# Side-chain swaps in a nanobody against an archaeal ArnR1-like protein

The target was an ArnR1-like winged helix-turn-helix domain-containing protein from Archaea.

Target sequence: MSEPSFSVDASVLIGEGGVKLLIALRMGATTIEEVARLSGLNERVARAKFNTLQELGLVKEKEGRITLSSKGKTILEEVILECLRT

Starting nanobody, numbered sequentially along the chain: QVQLVESGGGLVQTGGSLRLSCAASGRHFSDYDMGWFRQAPGKEREFVSSINDDGSSTFYANSVKGRFTISRDNAKNTVYLQMNSLKAEDTAVYYCAAHLFNNVDVRDQGIYRYWGQGTQVTVSS

A model of the two together, with the target as the first chain:
């Protein structure tokens, strides 16, 4: 099998909708409604995506507010860096 | 983003011990879950062991359970693999790897974004 230089693209693992959701949180969204509006997802889909990202440890919810976790901030930084390498 | 460098490999007789280190540089080491993989000549790379970000959860391949111990020191940005009771079949290049996901199959190489260059372990009779 190939050498370590064959790394996994984080956007593939969490999906395009997941990346858009993380970006919405980075932009200041704190509710599913705001995330849906900023990401172009309906609220049901945004909630499902959020739940998946929460299981992965990338987002948090407390008292109705949703935010990026430390891991979520770190993975978004990696996705941004990957885009800059185009 | 993290760069990983393994060290501590070498030649050792069966029954001996080695301690591998994986030094990380870059940002946010304490966010990463870490794994050790190995690849013997002519074989696919295989899972050895993993440890989560704060060290509270570890996993081992059945072939190394009871002989290998993974640990980490987040203050030193380092992961360790203590290898005891070494066997000829442990001969391989050992790689450390890093990922950011909770609740995933840690044996799946596809979740690991960063990989070291590897360190050779050779166990002779």
């Amino acid at each position: 099998m190939s050498e370590p230089s064959f790394s996994v693209d984080a956007s593939v693992l969490i999906g395009e909708g997941g990346v858009k959701l993380l970006i919405a949180l980075r932009m200041g969204a704190t509710t599913i409604e705001e995330v849906a509006r900023l990401s172009g997802l309906n609220e049901r889909v945004a909630r499902a995506k959020f739940n998946t990202l929460q299981e992965l440890g990338l987002v948090k919810e407390k008292e109705g507010r949703i935010t990026l976790s430390s891991k979520g901030k770190t993975i978004l930084e990696e996705v941004i860096l990957e885009c800059l390498r185009t | 983003q993290v760069q990983l460098v393994e060290s501590g490999g070498g030649l050792v007789q069966t029954g001996g011990s080695l301690r591998l280190s994986c030094a990380a540089s870059g940002r946010h080491f304490s966010d990463y879950d870490m794994g050790w993989f190995r690849q013997a000549p002519g074989k696919e790379r295989e899972f050895v062991s993993s440890i989560n970000d704060d060290g509270s959860s570890t996993f081992y391949a059945n072939s190394v359970k009871g002989r290998f111990t993974i640990s980490r020191d987040n203050a030193k940005n380092t992961v360790y693999l203590q290898m005891n009771s070494l066997k000829a079949e442990d001969t391989a290049v050992y790689y450390c790897a890093a990922h950011l996901f909770n609740n995933v199959d840690v044996r799946d190489q596809g979740i690991y974004r960063y990989w070291g260059q590897g360190t050779q372990v050779t166990v002779s009779s």

All structures and binding effects described here were computed rather than measured, and however plausible, they remain predictions.

## CDR3 and the target surface around L56

The first variant, F101→L/Y114→G, changed the nanobody's CDR3 loop. F101 had rested against target L13, I14, L56, L58 and I75, while Y114 had lain against target E78 and hydrogen-bonded to it. The pair was predicted to improve binding, and this variant became the working design.

L101 retained target L13, L56 and L58, whereas G114 made no lasting contact. Binder Y32 gained packing against target E78, and binder R113 against target A10 and I75. Removing aromatic bulk may have let these neighbours settle closer, but neither swap could be credited alone.

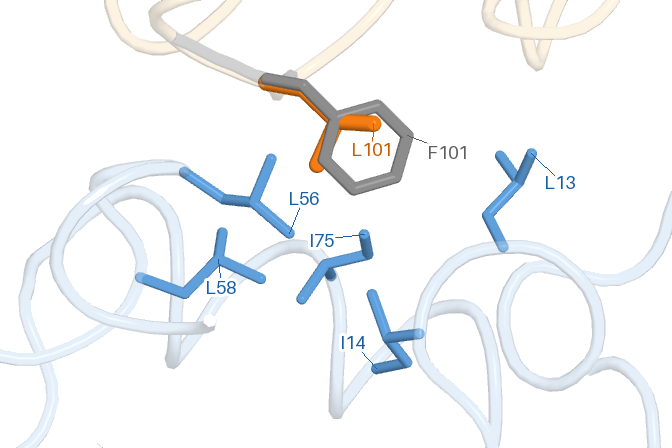
F101→L beside target L13, I14, L56, L58 and I75, with the old side chain gray, the new one orange and target residues blue. Here and below, any dashes link polar atoms that lie close in one sampled model; some don't hold up in repeat predictions, and the text doesn't count them.

N102→G removed a CDR3 side chain from a residue that touched target L56 and G57, hydrogen-bonded to target K71 and paired its backbone with that of L56. The swap was expected to hurt binding and was not kept. Only the backbone hydrogen bond survived, and the nanobody shifted on the target. The asparagine probably helped hold the loop in register, which flexible glycine would do less well.

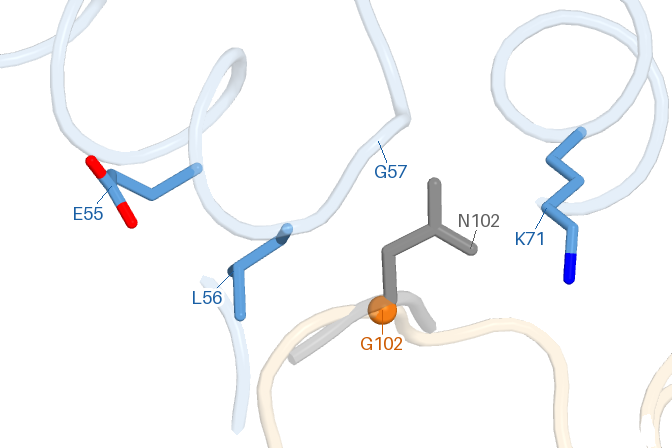
N102→G with target E55, L56, G57 and K71.

In L101→I, the CDR3 leucine lying against target L13, L56 and L58 gave way to its isomer. This was predicted to impair binding, so leucine stayed. I101 reached L56 and L58 but not L13, and binder R113 lost target A10. Branching closer to the backbone may have left isoleucine less able to span this hydrophobic patch.

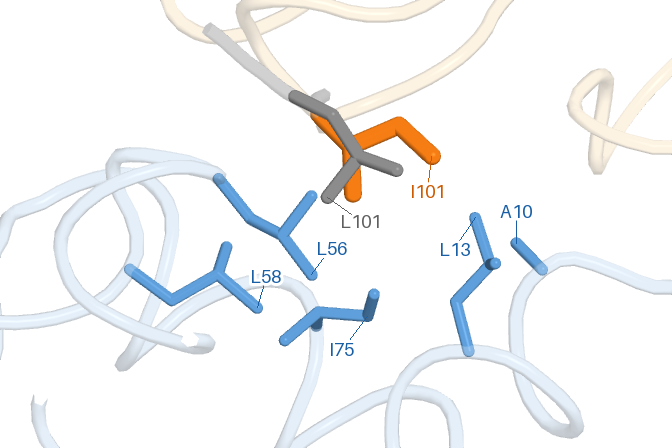
L101→I with target A10, L13, L56, L58 and I75.

## The target helix around T74 and I75

L100→F placed an aromatic ring in CDR3 where leucine had nestled against target T74 and I75. Binding was predicted to be severely impaired, and the working design was retained. F100 touched both residues and also target K71, but binder Y32 lost its packing against target E78, as did binder R113 against I75 and E78. The ring seemed to fit at its neighbours' expense.

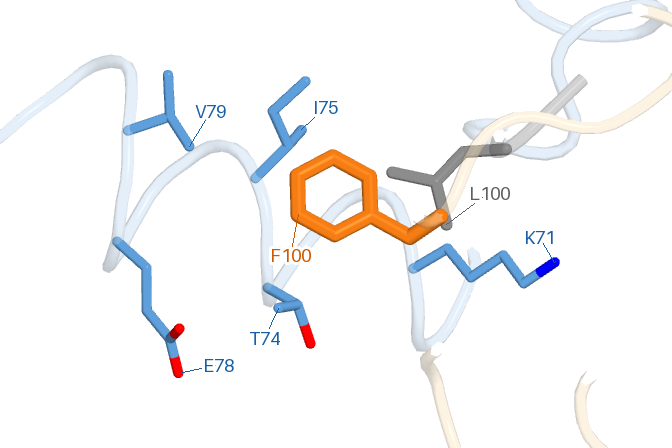
L100→F with target K71, T74, I75, E78 and V79.

The variant L100→V/N102→P altered both the leucine on target T74 and I75 and the asparagine engaging target L56, G57 and K71. It was expected to hurt binding greatly and was set aside. No reliable arrangement of the complex emerged. Proline restricts the backbone and lacks an amide hydrogen, so it could have disrupted the pairing with target L56, compounding any cost of the shorter valine.

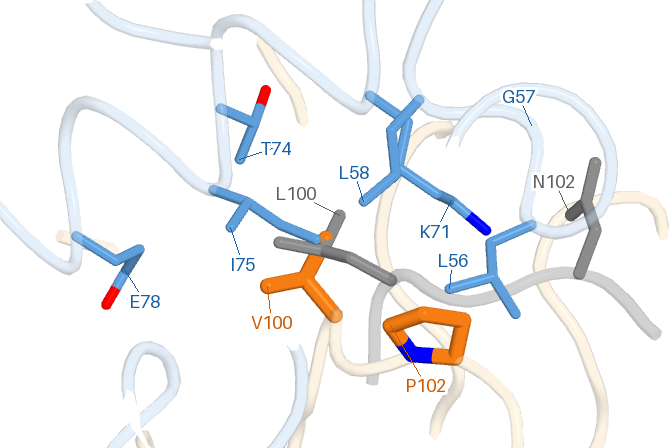
L100→V/N102→P with target L56, G57, K71, T74 and I75.

Y32→R/L100→Q replaced the CDR1 tyrosine that touched target T74 and E78 and hydrogen-bonded to the latter, together with the leucine on T74 and I75. The swaps were predicted to impair binding sharply, and neither was kept. The nanobody could not be placed with confidence. Although arginine might pair with a glutamate, two flexible polar side chains were probably poor substitutes for the hydrophobic cover on this helix.

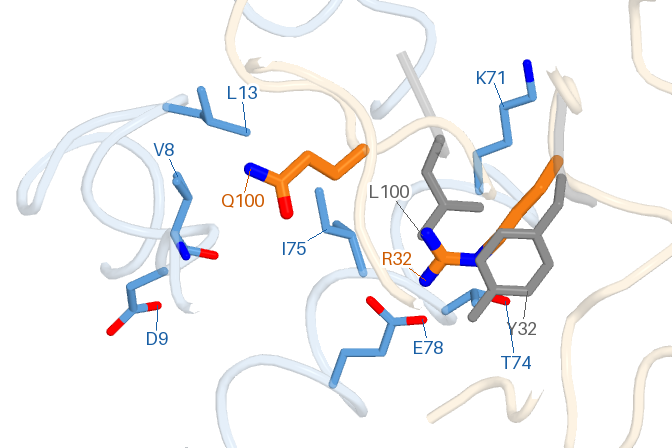
Y32→R/L100→Q, laid onto the earlier design's pose, with target K71, T74, I75 and E78.

With L100→M, the side chain facing target T74 and I75 stayed hydrophobic but lost its branch. This swap was expected to hurt binding badly and was discarded. Methionine still met both residues, while binder Y32 lost its contact with T74. So modest a change in contacts did not explain the size of the effect, though leucine's particular shape may have mattered.

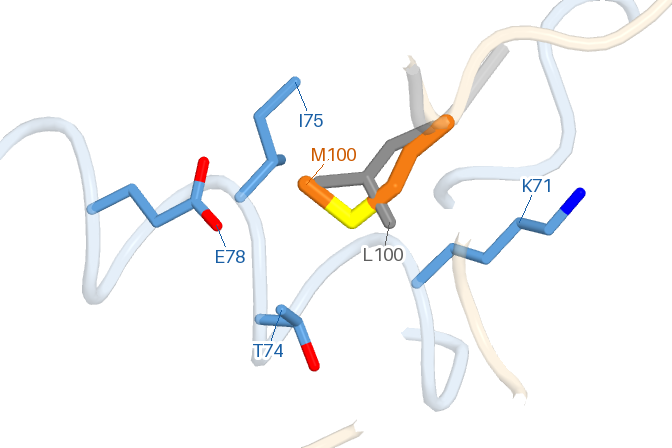
L100→M with target K71, T74, I75 and E78.

R27→M/L100→K exchanged a CDR1 arginine that formed a salt bridge with target E77 and put a charge in place of the leucine on target T74 and I75. The combination was predicted to impair binding greatly and was not adopted. Its docking was too uncertain to assign contacts. Either the lost salt bridge or the new charge could have contributed.

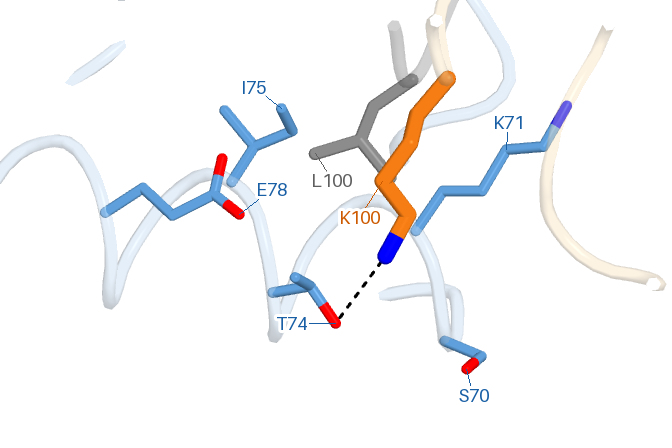
The L100→K swap of this pair, with target S70, K71, T74, I75 and E78.

L100→K was then made alone, replacing the same contact with target T74 and I75 while leaving binder R27 intact. It too was expected to hurt binding severely, and the working design stood. Again the complex had no dependable geometry. Lysine was thus sufficient for a large predicted loss, perhaps because its charge would lie against hydrophobic I75 and near the target's own K71.

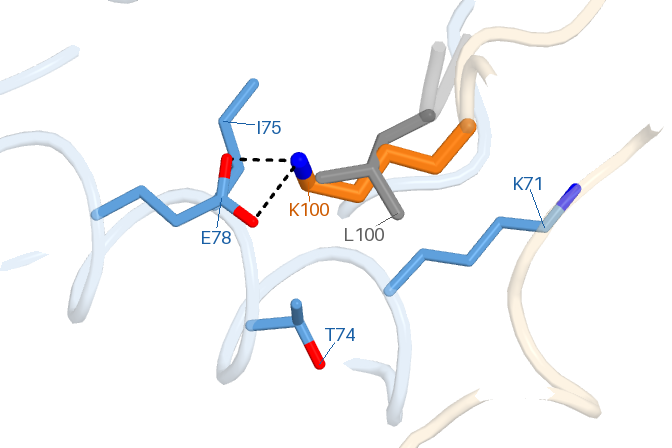
L100→K with target K71, T74, I75 and E78.

## The charged flanks of the helix

H28→T/R113→L involved two loops. In CDR1, H28 had touched target T74 and hydrogen-bonded to E77; in CDR3, R113 had lain against target A10, I75 and E78, with salt bridges to E78 and E82. Binding was predicted to be about unchanged, and the swaps were not carried forward.

T28 contacted target T74 and E78 and hydrogen-bonded to E78, while L113 met target V79. Binder Q1 gained a backbone hydrogen bond with E78 and binder D31 packed against T74, but binder Y32 lost its packing on E78. The gains may have offset the losses, or the salt bridges may have been worth little.

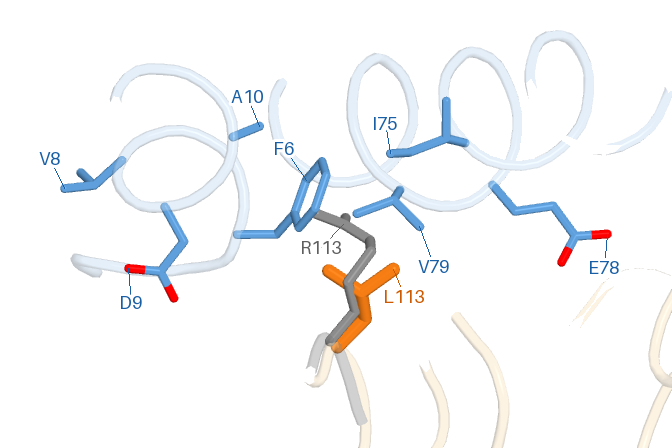
The R113→L swap of this pair, with target A10, I75, E78 and V79.

D53→E/L100→T lengthened the CDR2 aspartate that lay against target K71 in a salt bridge and shortened the leucine on target T74 and I75. Together they were expected to hurt binding, and both were dropped. E53 preserved the interactions with K71 and binder D31 gained packing on T74, but T100 only grazed target L56, L58, K71, T74 and I75. Weaker hydrophobic packing at position 100 was the likelier cause, although the swaps were not separated.

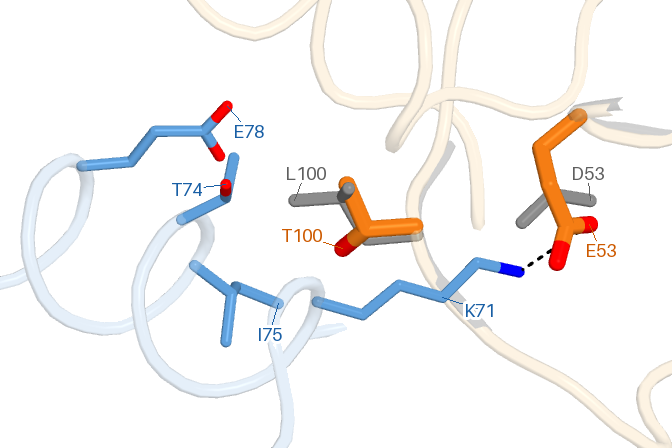
D53→E/L100→T with target K71, T74, I75 and E78.

## The hydrophobic surface between target L13 and I75

L101→Y introduced a phenol ring where the CDR3 leucine met target L13, L56 and L58. The swap was expected neither to help nor to hurt appreciably, so leucine remained. Y101 kept those contacts and added target I75. The nanobody shifted, its Q1 gaining a hydrogen bond to target R85 and its R113 losing target A10. The patch apparently accommodated a ring through rearrangement, without net benefit.

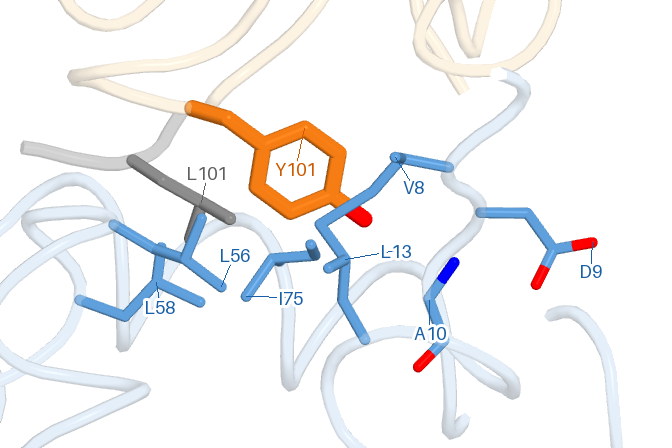
L101→Y with target A10, L13, L56, L58 and I75.

In L100→W/I111→H, rings replaced two CDR3 side chains, the leucine on target T74 and I75 and an isoleucine that just brushed target L13. The variant was predicted to impair binding heavily and was rejected. No trustworthy binding mode was found. Crowding by tryptophan would agree with the phenylalanine result at position 100, but a contribution from histidine could not be excluded.

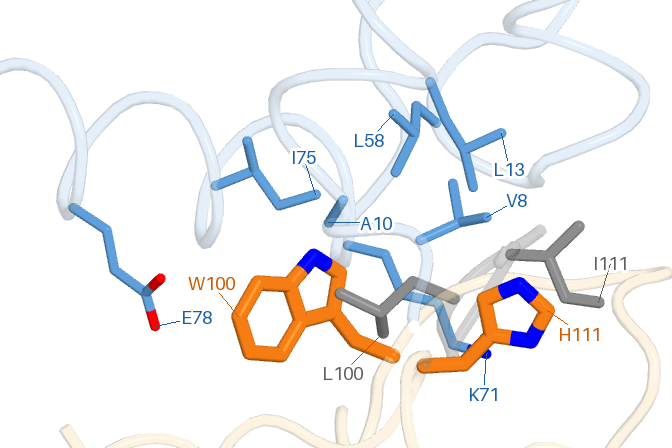
L100→W/I111→H with target V8, A10, L13, K71 and I75.

L100→V, on its own, trimmed the side chain resting on target T74 and I75. It was predicted to impair binding, less drastically than when paired with proline, and was not retained. V100 touched target K71 and I75 but no longer T74. Valine was probably too short to cover the helix as leucine did.

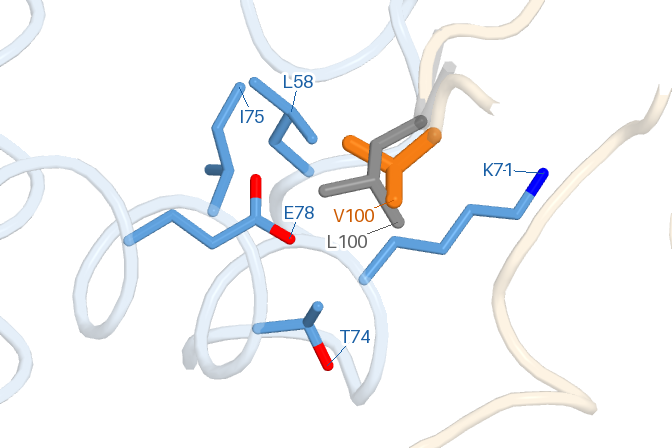
L100→V with target L58, K71, T74, I75 and E78.

D53→Y/L101→S replaced the CDR2 aspartate paired with target K71 and the CDR3 leucine on target L13, L56 and L58. These swaps were expected to hurt binding greatly, leaving the working design as it was. The nanobody's position became uncertain. Tyrosine could not supply the negative charge, and serine offered little to a hydrophobic patch, so either or both may have been responsible.

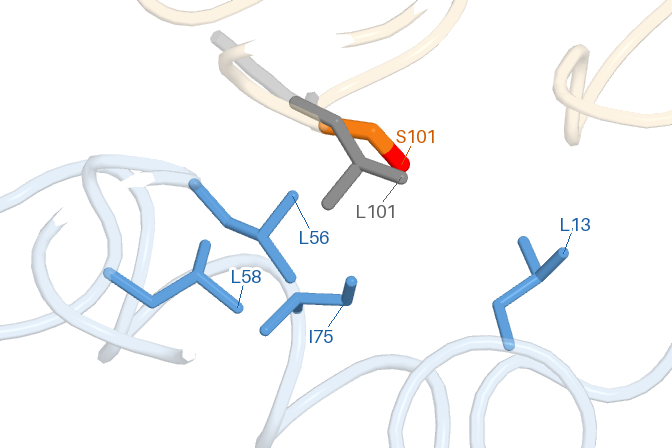
The L101→S swap of this pair, laid onto the earlier design's pose, with target L13, L56, L58 and I75.

## The base of CDR3 and the target's N-terminal segment

G110→A added a methyl group to a CDR3 residue in only marginal contact with target V8 and L13. Predicted binding stayed much the same, and glycine was kept. A110 formed no persistent contact, although binder N103 gained packing against target E55. The position appeared too peripheral for so small a change to matter.

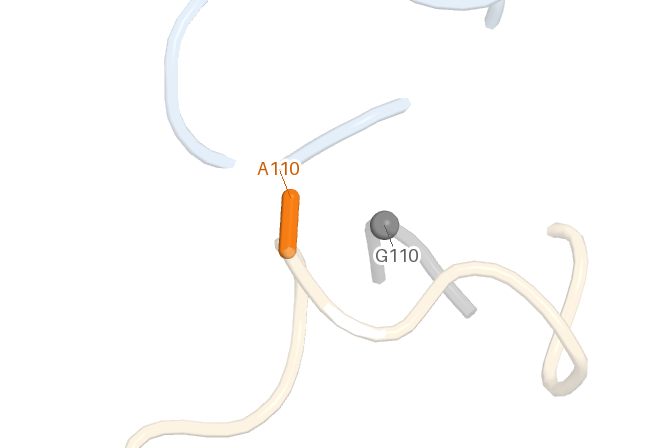
G110→A, with no target residue close enough to be drawn.

R113→T shortened the CDR3 arginine that lay along target A10, I75 and E78 and formed salt bridges with E78 and E82. The swap was predicted to improve binding and entered the working design. T113 stayed against A10, hydrogen-bonded to E78 and made a backbone hydrogen bond to target S7. Binder D31 gained packing on target T74, while the nanobody's framework residues Y95 and W115 gained target F6 and S7, respectively.

A compact polar residue may have let the target's N-terminal loop approach the framework while still engaging E78. Leucine, tried here earlier alongside H28→T, could not have offered that side-chain hydrogen bond.

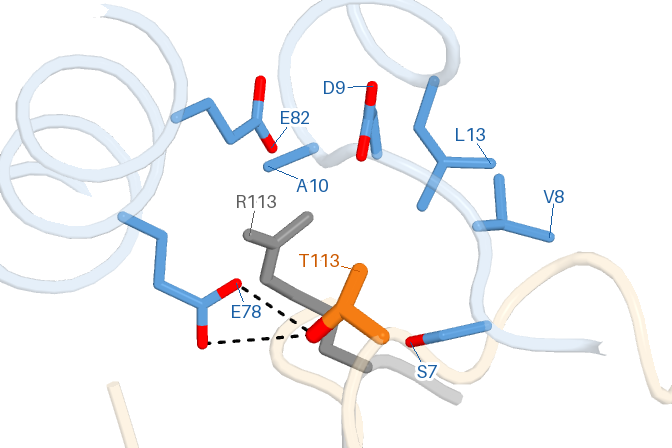
R113→T with target S7, V8, D9, A10, L13, E78 and E82.

## The interface as a whole

The best design carried F101→L/R113→T/Y114→G. Together these swaps were predicted to improve binding greatly over the starting nanobody, and the interface was modelled with confidence.

Final sequence: QVQLVESGGGLVQTGGSLRLSCAASGRHFSDYDMGWFRQAPGKEREFVSSINDDGSSTFYANSVKGRFTISRDNAKNTVYLQMNSLKAEDTAVYYCAAHLLNNVDVRDQGIYTGWGQGTQVTVSS

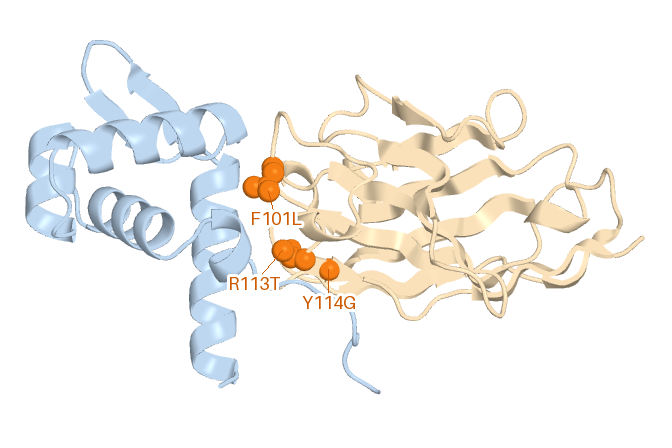
The final complex, with the target pale blue, the binder pale orange and the side chains that differ from the start as orange spheres.

The predictions favored a binder centred on CDR3 positions 100 to 102. Position 100 called for leucine against target T74 and I75: valine was expected to hurt, phenylalanine, methionine and lysine to hurt greatly, and every paired swap involving it also fared worse. Position 101, on target L56 and L58, accepted leucine or tyrosine, whereas isoleucine was disfavored, as was serine in its one pairing. Position 102 was best left as asparagine, bonding to target L56 and K71, with glycine and probably proline to be avoided.

Around this centre, the favored design kept polar partners for the target helix, although their individual worth was not isolated. Binder D33 and D53 paired with target K71, binder D31 with S70 and T74, binder H28 with E77, and binder Y32 with E78. At the base of CDR3, the predictions preferred a small hydrogen-bonding threonine at 113, next to glycine at 114, even at the cost of arginine's salt bridges. In that arrangement, framework residues R45, Y95 and W115 gathered around target F6, extending the interface while the leucine at 100 stayed on the helix.